User: A lone cysteine sits on a strand in the binding site of this bacterial PIN domain-containing protein. How does the binder meet it?

Target: MTWSILYEFMRVTTHPRVMRKPWTAPQAMAFVSALLQSPGLGVLVATDRHVRVAAQVVSELPWISGNRVHDAHTAILMREHGVRRICTRDSDFRRFPFVEVVDPL

Starting binder: EKDKPKYFFHFGDDDDEEQLPLFLQPPTEKPSEEKKKEFKSILKELKKEFKNTKSKKIKQLLAFLEFVDKVLFN

Structure prediction before any mutation:
Amino acid sequence: MTWSILYEFMRVTTHPRVMRKPWTAPQAMAFVSALLQSPGLGVLVATDRHVRVAAQVVSELPWISGNRVHDAHTAILMREHGVRRICTRDSDFRRFPFVEVVDPL
Amino acid sequence: EKDKPKYFFHFGDDDDEEQLPLFLQPPTEKPSEEKKKEFKSILKELKKEFKNTKSKKIKQLLAFLEFVDKVLFN
């Protein structure tokens, strides 16, 4: 499952008991599609360096285990692409020394 | 040019969910005033509708949309 928040958006915006004026499903999808296609928004795609960067990060941070692996995946993609700043309320990202946590607001 | 800072957005603190590997960077070309107005209108409506929400996912969505507004539609 990769898109749970976007489908929650679809669920709540189209729900007659949540919205006073529910959207139609095509309207909700049109908004999501336009948002994801916005200039300045992009997707970090793993490169041919991904496994090497992952091995390096895990070697540097041997505490990575369990569900922290999902955070590590994010940090590895960031390092792989030279993206230093992460907008998050999850303080656990401070444990990745090459990552700068930015307050969303 | 690509010298503007890039931001990775994390959808909150749920470690069990796969995150969208999204980044945001201020665009070289500004969005049209029509697109900017439409987005801000929708965001205002959603913030009003979900002002007192207890849903973690809706709070995360609103935080994401606020950041999109700041970076892409400022």

Reply: The binder's first strand pairs with the target strand carrying that cysteine, C87. Its second strand runs along target G42 to L44, and two helices cover a hydrophobic face around target F9 and F31. All structures and outcomes here are computed, not measured, with each design judged at its predicted interface. Each is compared with the parent, the best design so far.

User: What happens with F8I, F50K and K57N together in the binder?

Reply: The design is predicted to bind more weakly, with no reliable pose. In the parent, F8 on the first strand fits against target L44, T74, M78 and I86, while the helix residues F50 and K57 touch target V12 and E8, respectively. Putting a charge on F50's hydrophobic patch could be costly, but no edit can be singled out.

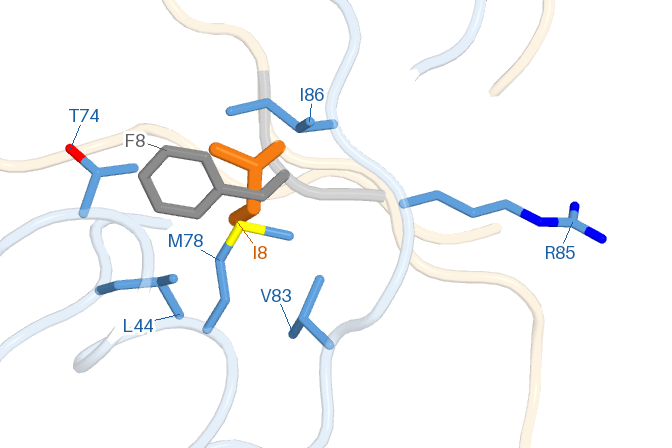
F8I near target L44, M78 and I86, with the old side chain gray, the new one orange and target residues blue. The close-ups each come from a single predicted structure, whose polar contacts are dashed; a bond that most other predictions lack is treated as absent in the text.

User: And Q25M, E49K and Q60R?

Reply: Predicted binding is weaker, again without a dependable pose. The parent's loop residue Q25 makes a backbone hydrogen bond with target G40, and on the helices E49 touches target M19 and Q60 touches target I5. Reversing E49's charge near target R20 may be unfavorable, though the effects cannot be separated.

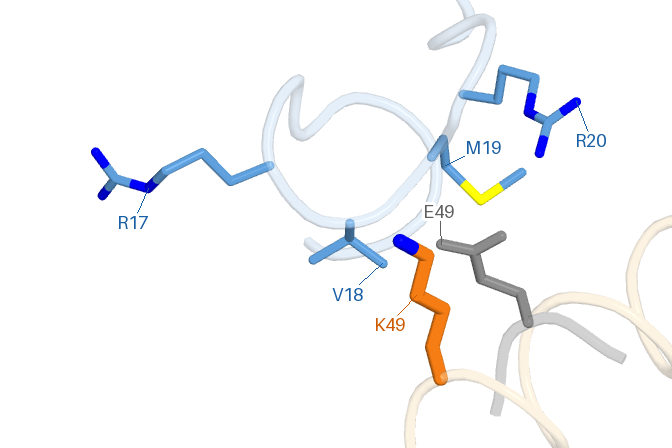
E49K beside target R17, M19 and R20.

User: What about L61F, on the second helix?

Reply: This design is predicted to bind much more tightly and becomes the parent. Leucine reaches target I5 and F9; phenylalanine adds M1, L6, F31 and L35. The larger ring probably fills a hydrophobic space that leucine leaves partly empty.

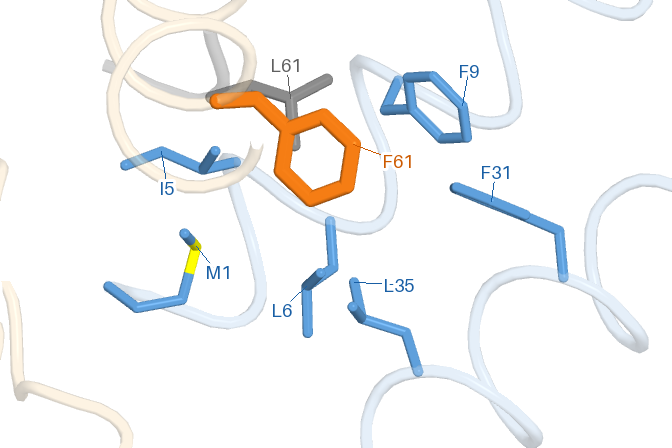
L61F among target I5, L6, F9, F31 and L35.

User: How does F39L, on the first helix, fare?

Reply: It is predicted to bind much more weakly. The parent's ring rests against target F31, whereas leucine finds no lasting contact, and binder V68 also loses target L35. Leucine seems too short to replace that aromatic pairing.

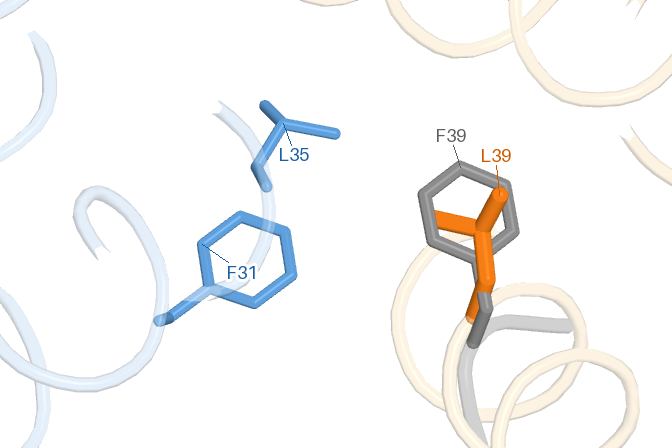
F39L near target F31 and L35.

User: What does P27T do, in the loop after the second strand?

Reply: Binding is predicted to weaken. Proline lies against target P39, while threonine touches target G40 instead. The rigid proline may both hold the loop in shape and offer a better nonpolar surface.

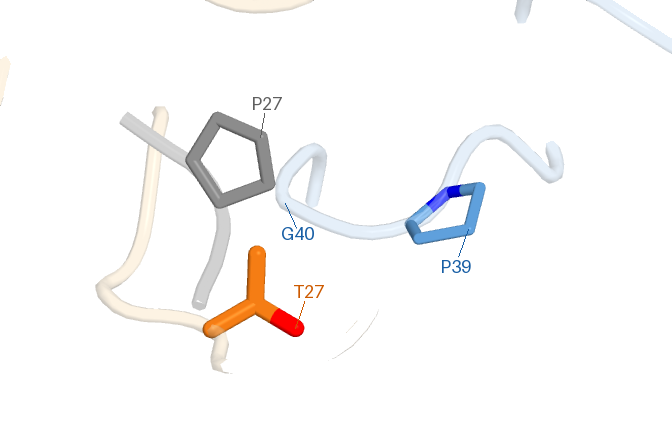
P27T beside target P39 and G40.

User: And F8L alone?

Reply: Predicted binding is about the same, so the parent stays. Leucine keeps the contacts with target L44, T74, M78 and I86, plus the backbone hydrogen bonds to R85 and C87. This pocket apparently accepts a hydrophobic side chain without a ring.

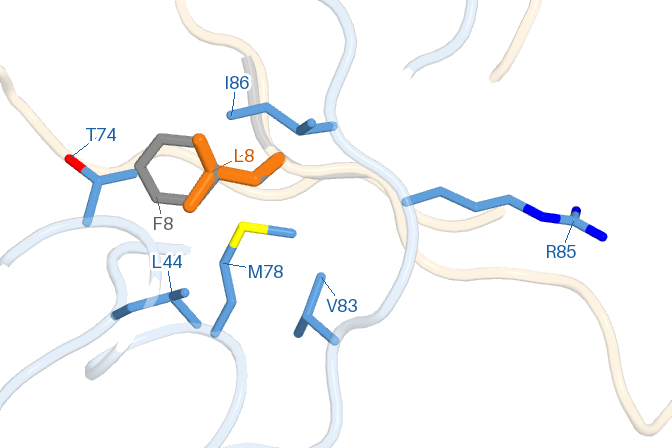
F8L among target L44, T74, M78 and I86.

User: What about H10P, further along that strand?

Reply: The design is predicted to bind more weakly. Histidine touches target I86, T88 and F93, hydrogen-bonds to T88 and pairs with the C87 backbone. Proline keeps only the I86 contact. It lacks both the polar ring and a backbone NH, and either loss could matter.

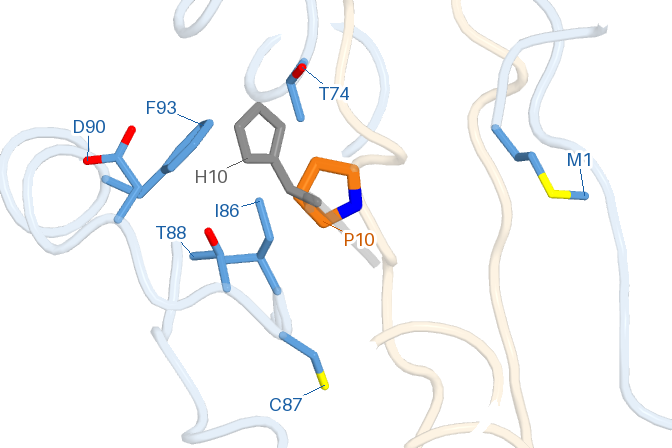
H10P near target I86, C87, T88 and F93.

User: What comes of Y7M, Q19N and F61M together?

Reply: Much weaker binding is predicted, and the pose becomes uncertain. In the parent, strand residue Y7 lies on target R85, C87 and V102, loop residue Q19 hydrogen-bonds to the target M1 backbone, and F61 fills its hydrophobic space. Losing two rings is a plausible cause, but the blame cannot be divided.

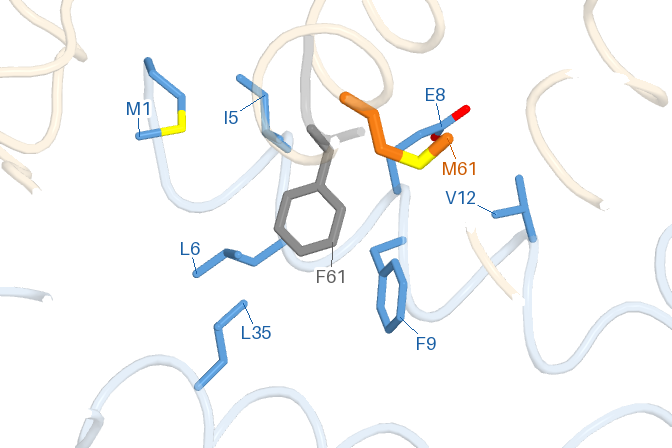
F61M among target I5, L6, F9 and L35.

User: How about F23R, on the second strand?

Reply: It is predicted to bind more tightly, and is carried forward. Arginine keeps the backbone hydrogen bond to target G42 and the contact with L44, trading side-chain contacts with G42 and V43 for V83. Binder E18 and L20 also gain contacts with target W3 and V43, respectively. No salt bridge appears, so arginine's long nonpolar stem may be the useful part.

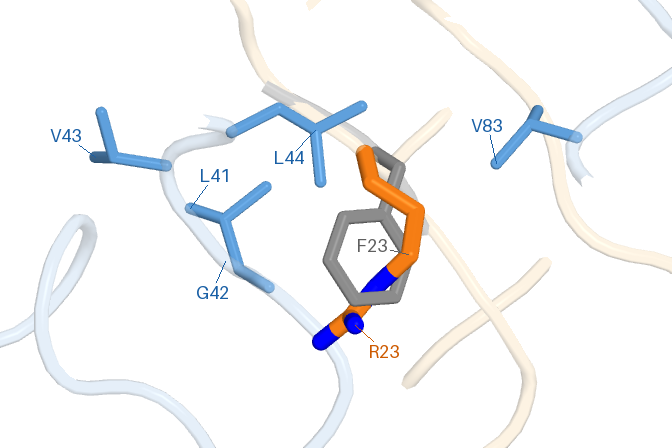
F23R beside target G42, L44 and V83.

User: What about E18D, P21Y and K57S?

Reply: Together they give tighter predicted binding and make the new parent. In the loop, E18 meets only target W3, whereas the shorter aspartate forms hydrogen bonds across target T2, W3 and S4. On the second strand, Y21 keeps proline's backbone bond to target L44 and reaches target H73 and L77, hydrogen-bonding to H73. S57 gives up lysine's bond to target S4 and only grazes I5 and E8. Elsewhere, binder D14 gains a hydrogen bond to target H70, while binder H10 loses its pairing with C87. No single edit can take the credit.

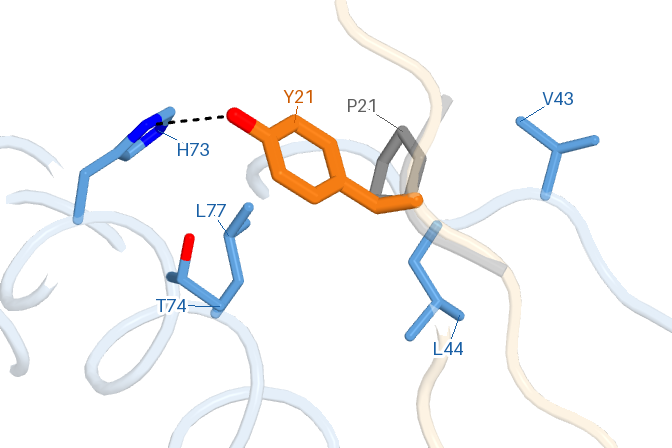
P21Y near target L44, H73 and L77.

User: And G12Y, in the loop after the first strand?

Reply: The prediction is for much weaker binding. Neither residue touches the target consistently, but nearby binder D14 loses its hold on target H70. Glycine may permit a backbone turn that tyrosine disfavors.

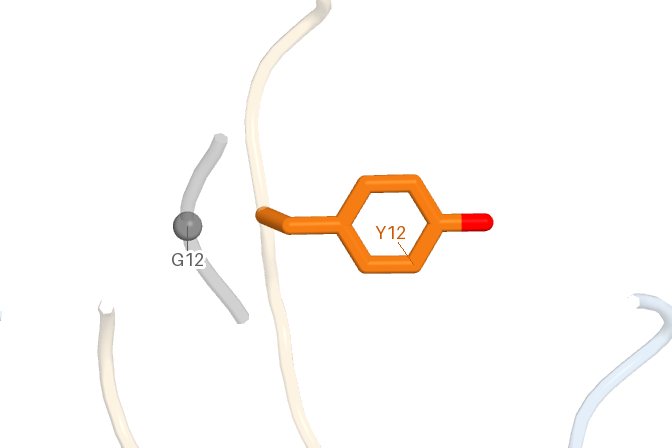
G12Y, with no target residue close enough to be drawn.

User: What if F61L restores the leucine?

Reply: That design is predicted to bind much more weakly. This parent's ring touches target I5, L6 and F9, and leucine loses L6. Binder D14 and D18 also lose their bonds to target H70 and W3, respectively. The swap thus favors phenylalanine in two different backgrounds.

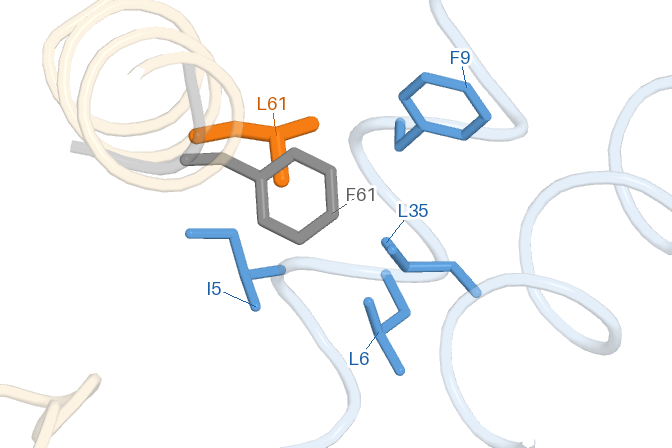
F61L among target I5, L6, F9 and L35.

User: What does H10V do?

Reply: It weakens predicted binding. In this parent histidine only brushes target T74, and valine only brushes target I86, while binder D18 loses a contact with target S4. Such faint contacts leave the result largely unexplained.

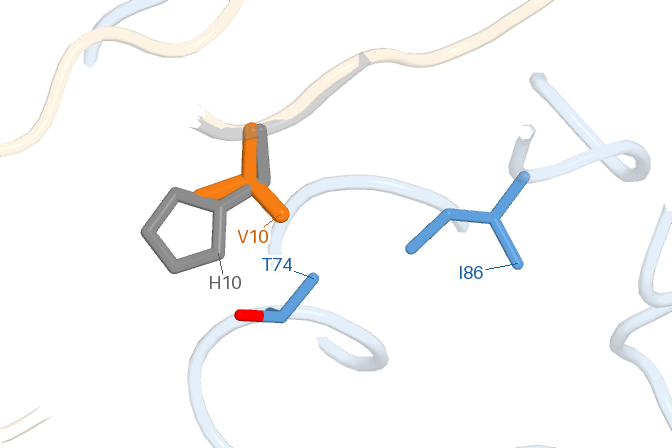
H10V near target T74 and I86.

User: And P26K, in the loop after the second strand?

Reply: Predicted binding is essentially unchanged, and the parent is kept. Neither side chain holds a contact with the target, which may explain the tolerance, although a few contacts elsewhere drop away.

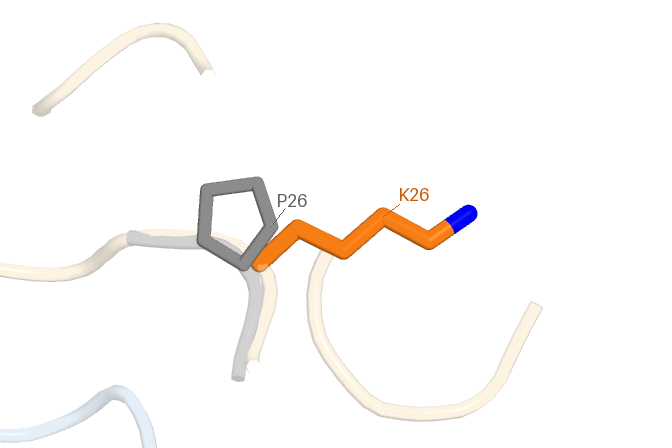
P26K, with no target residue near enough to show.

User: How does L22F, on the second strand, fare?

Reply: It is predicted to bind much more weakly. Leucine sits against target L41 and V43, and phenylalanine adds L36. However, binder D18 loses interactions with target T2 and W3, and binder P5 loses target R85. The bulkier ring may displace the strand, costing more than its extra contact is worth.

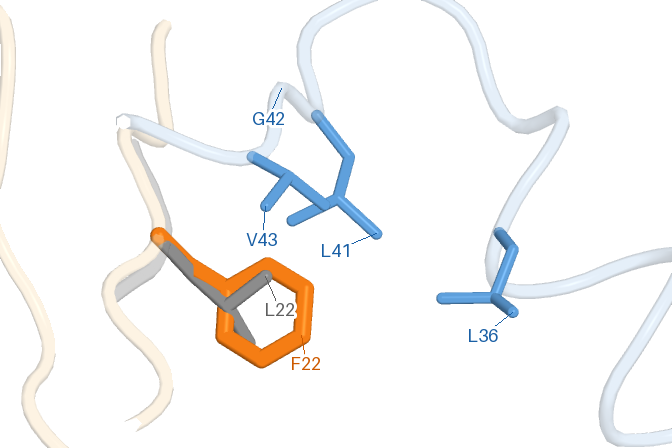
L22F beside target L36, L41 and V43.

User: What about F67Y, on the second helix?

Reply: The design is predicted to bind about as tightly as the parent, which stays. Tyrosine keeps target C87 and P104, loses V102 and adds a hydrogen bond to the D103 backbone. The gain and loss may roughly cancel.

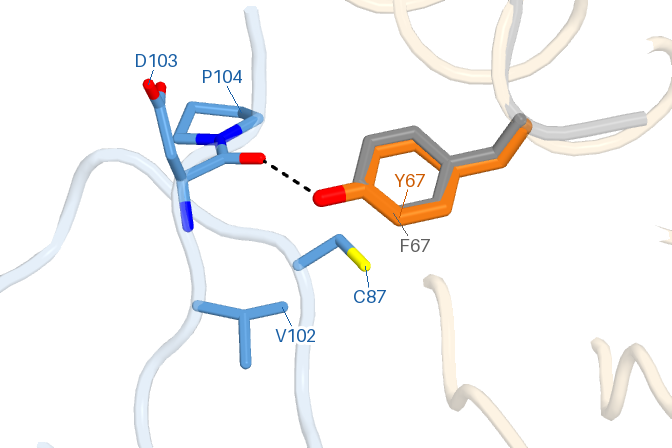
F67Y near target C87, V102, D103 and P104.

User: Which design is best overall, and what does this target want?

Reply: The best carries E18D, P21Y, F23R, K57S and L61F. It has a confidently modelled interface and is predicted to bind much more tightly than the starting binder.

Final binder: EKDKPKYFFHFGDDDDEDQLYLRLQPPTEKPSEEKKKEFKSILKELKKEFKNTKSKSIKQFLAFLEFVDKVLFN

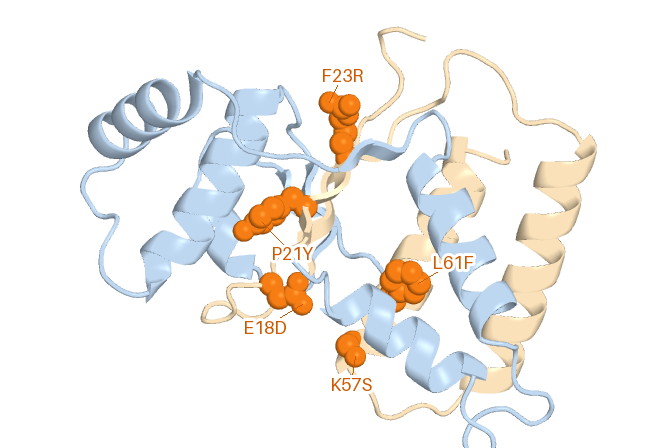
The whole final complex, with the target pale blue, the binder pale orange and side chains that differ from the start as orange spheres.

The predictions favor two binder strands paired with the target backbone, at R85 and C87 and at G42 and L44, plus helices presenting aromatic rings. Binder position 61 wants phenylalanine against target I5, L6 and F9, and position 39 wants it against target F31. Binder position 8 takes phenylalanine or leucine, position 67 takes phenylalanine or tyrosine, and position 23 prefers arginine to phenylalanine. Binder D18 and Y21 supply hydrogen bonds, though they are supported only as a set with S57.

The predictions also favor keeping binder H10, G12, L22 and P27, while position 26 tolerates lysine. They argue against shrinking the rings at 39 and 61, adding bulk at 12 or 22, and putting proline or valine at 10.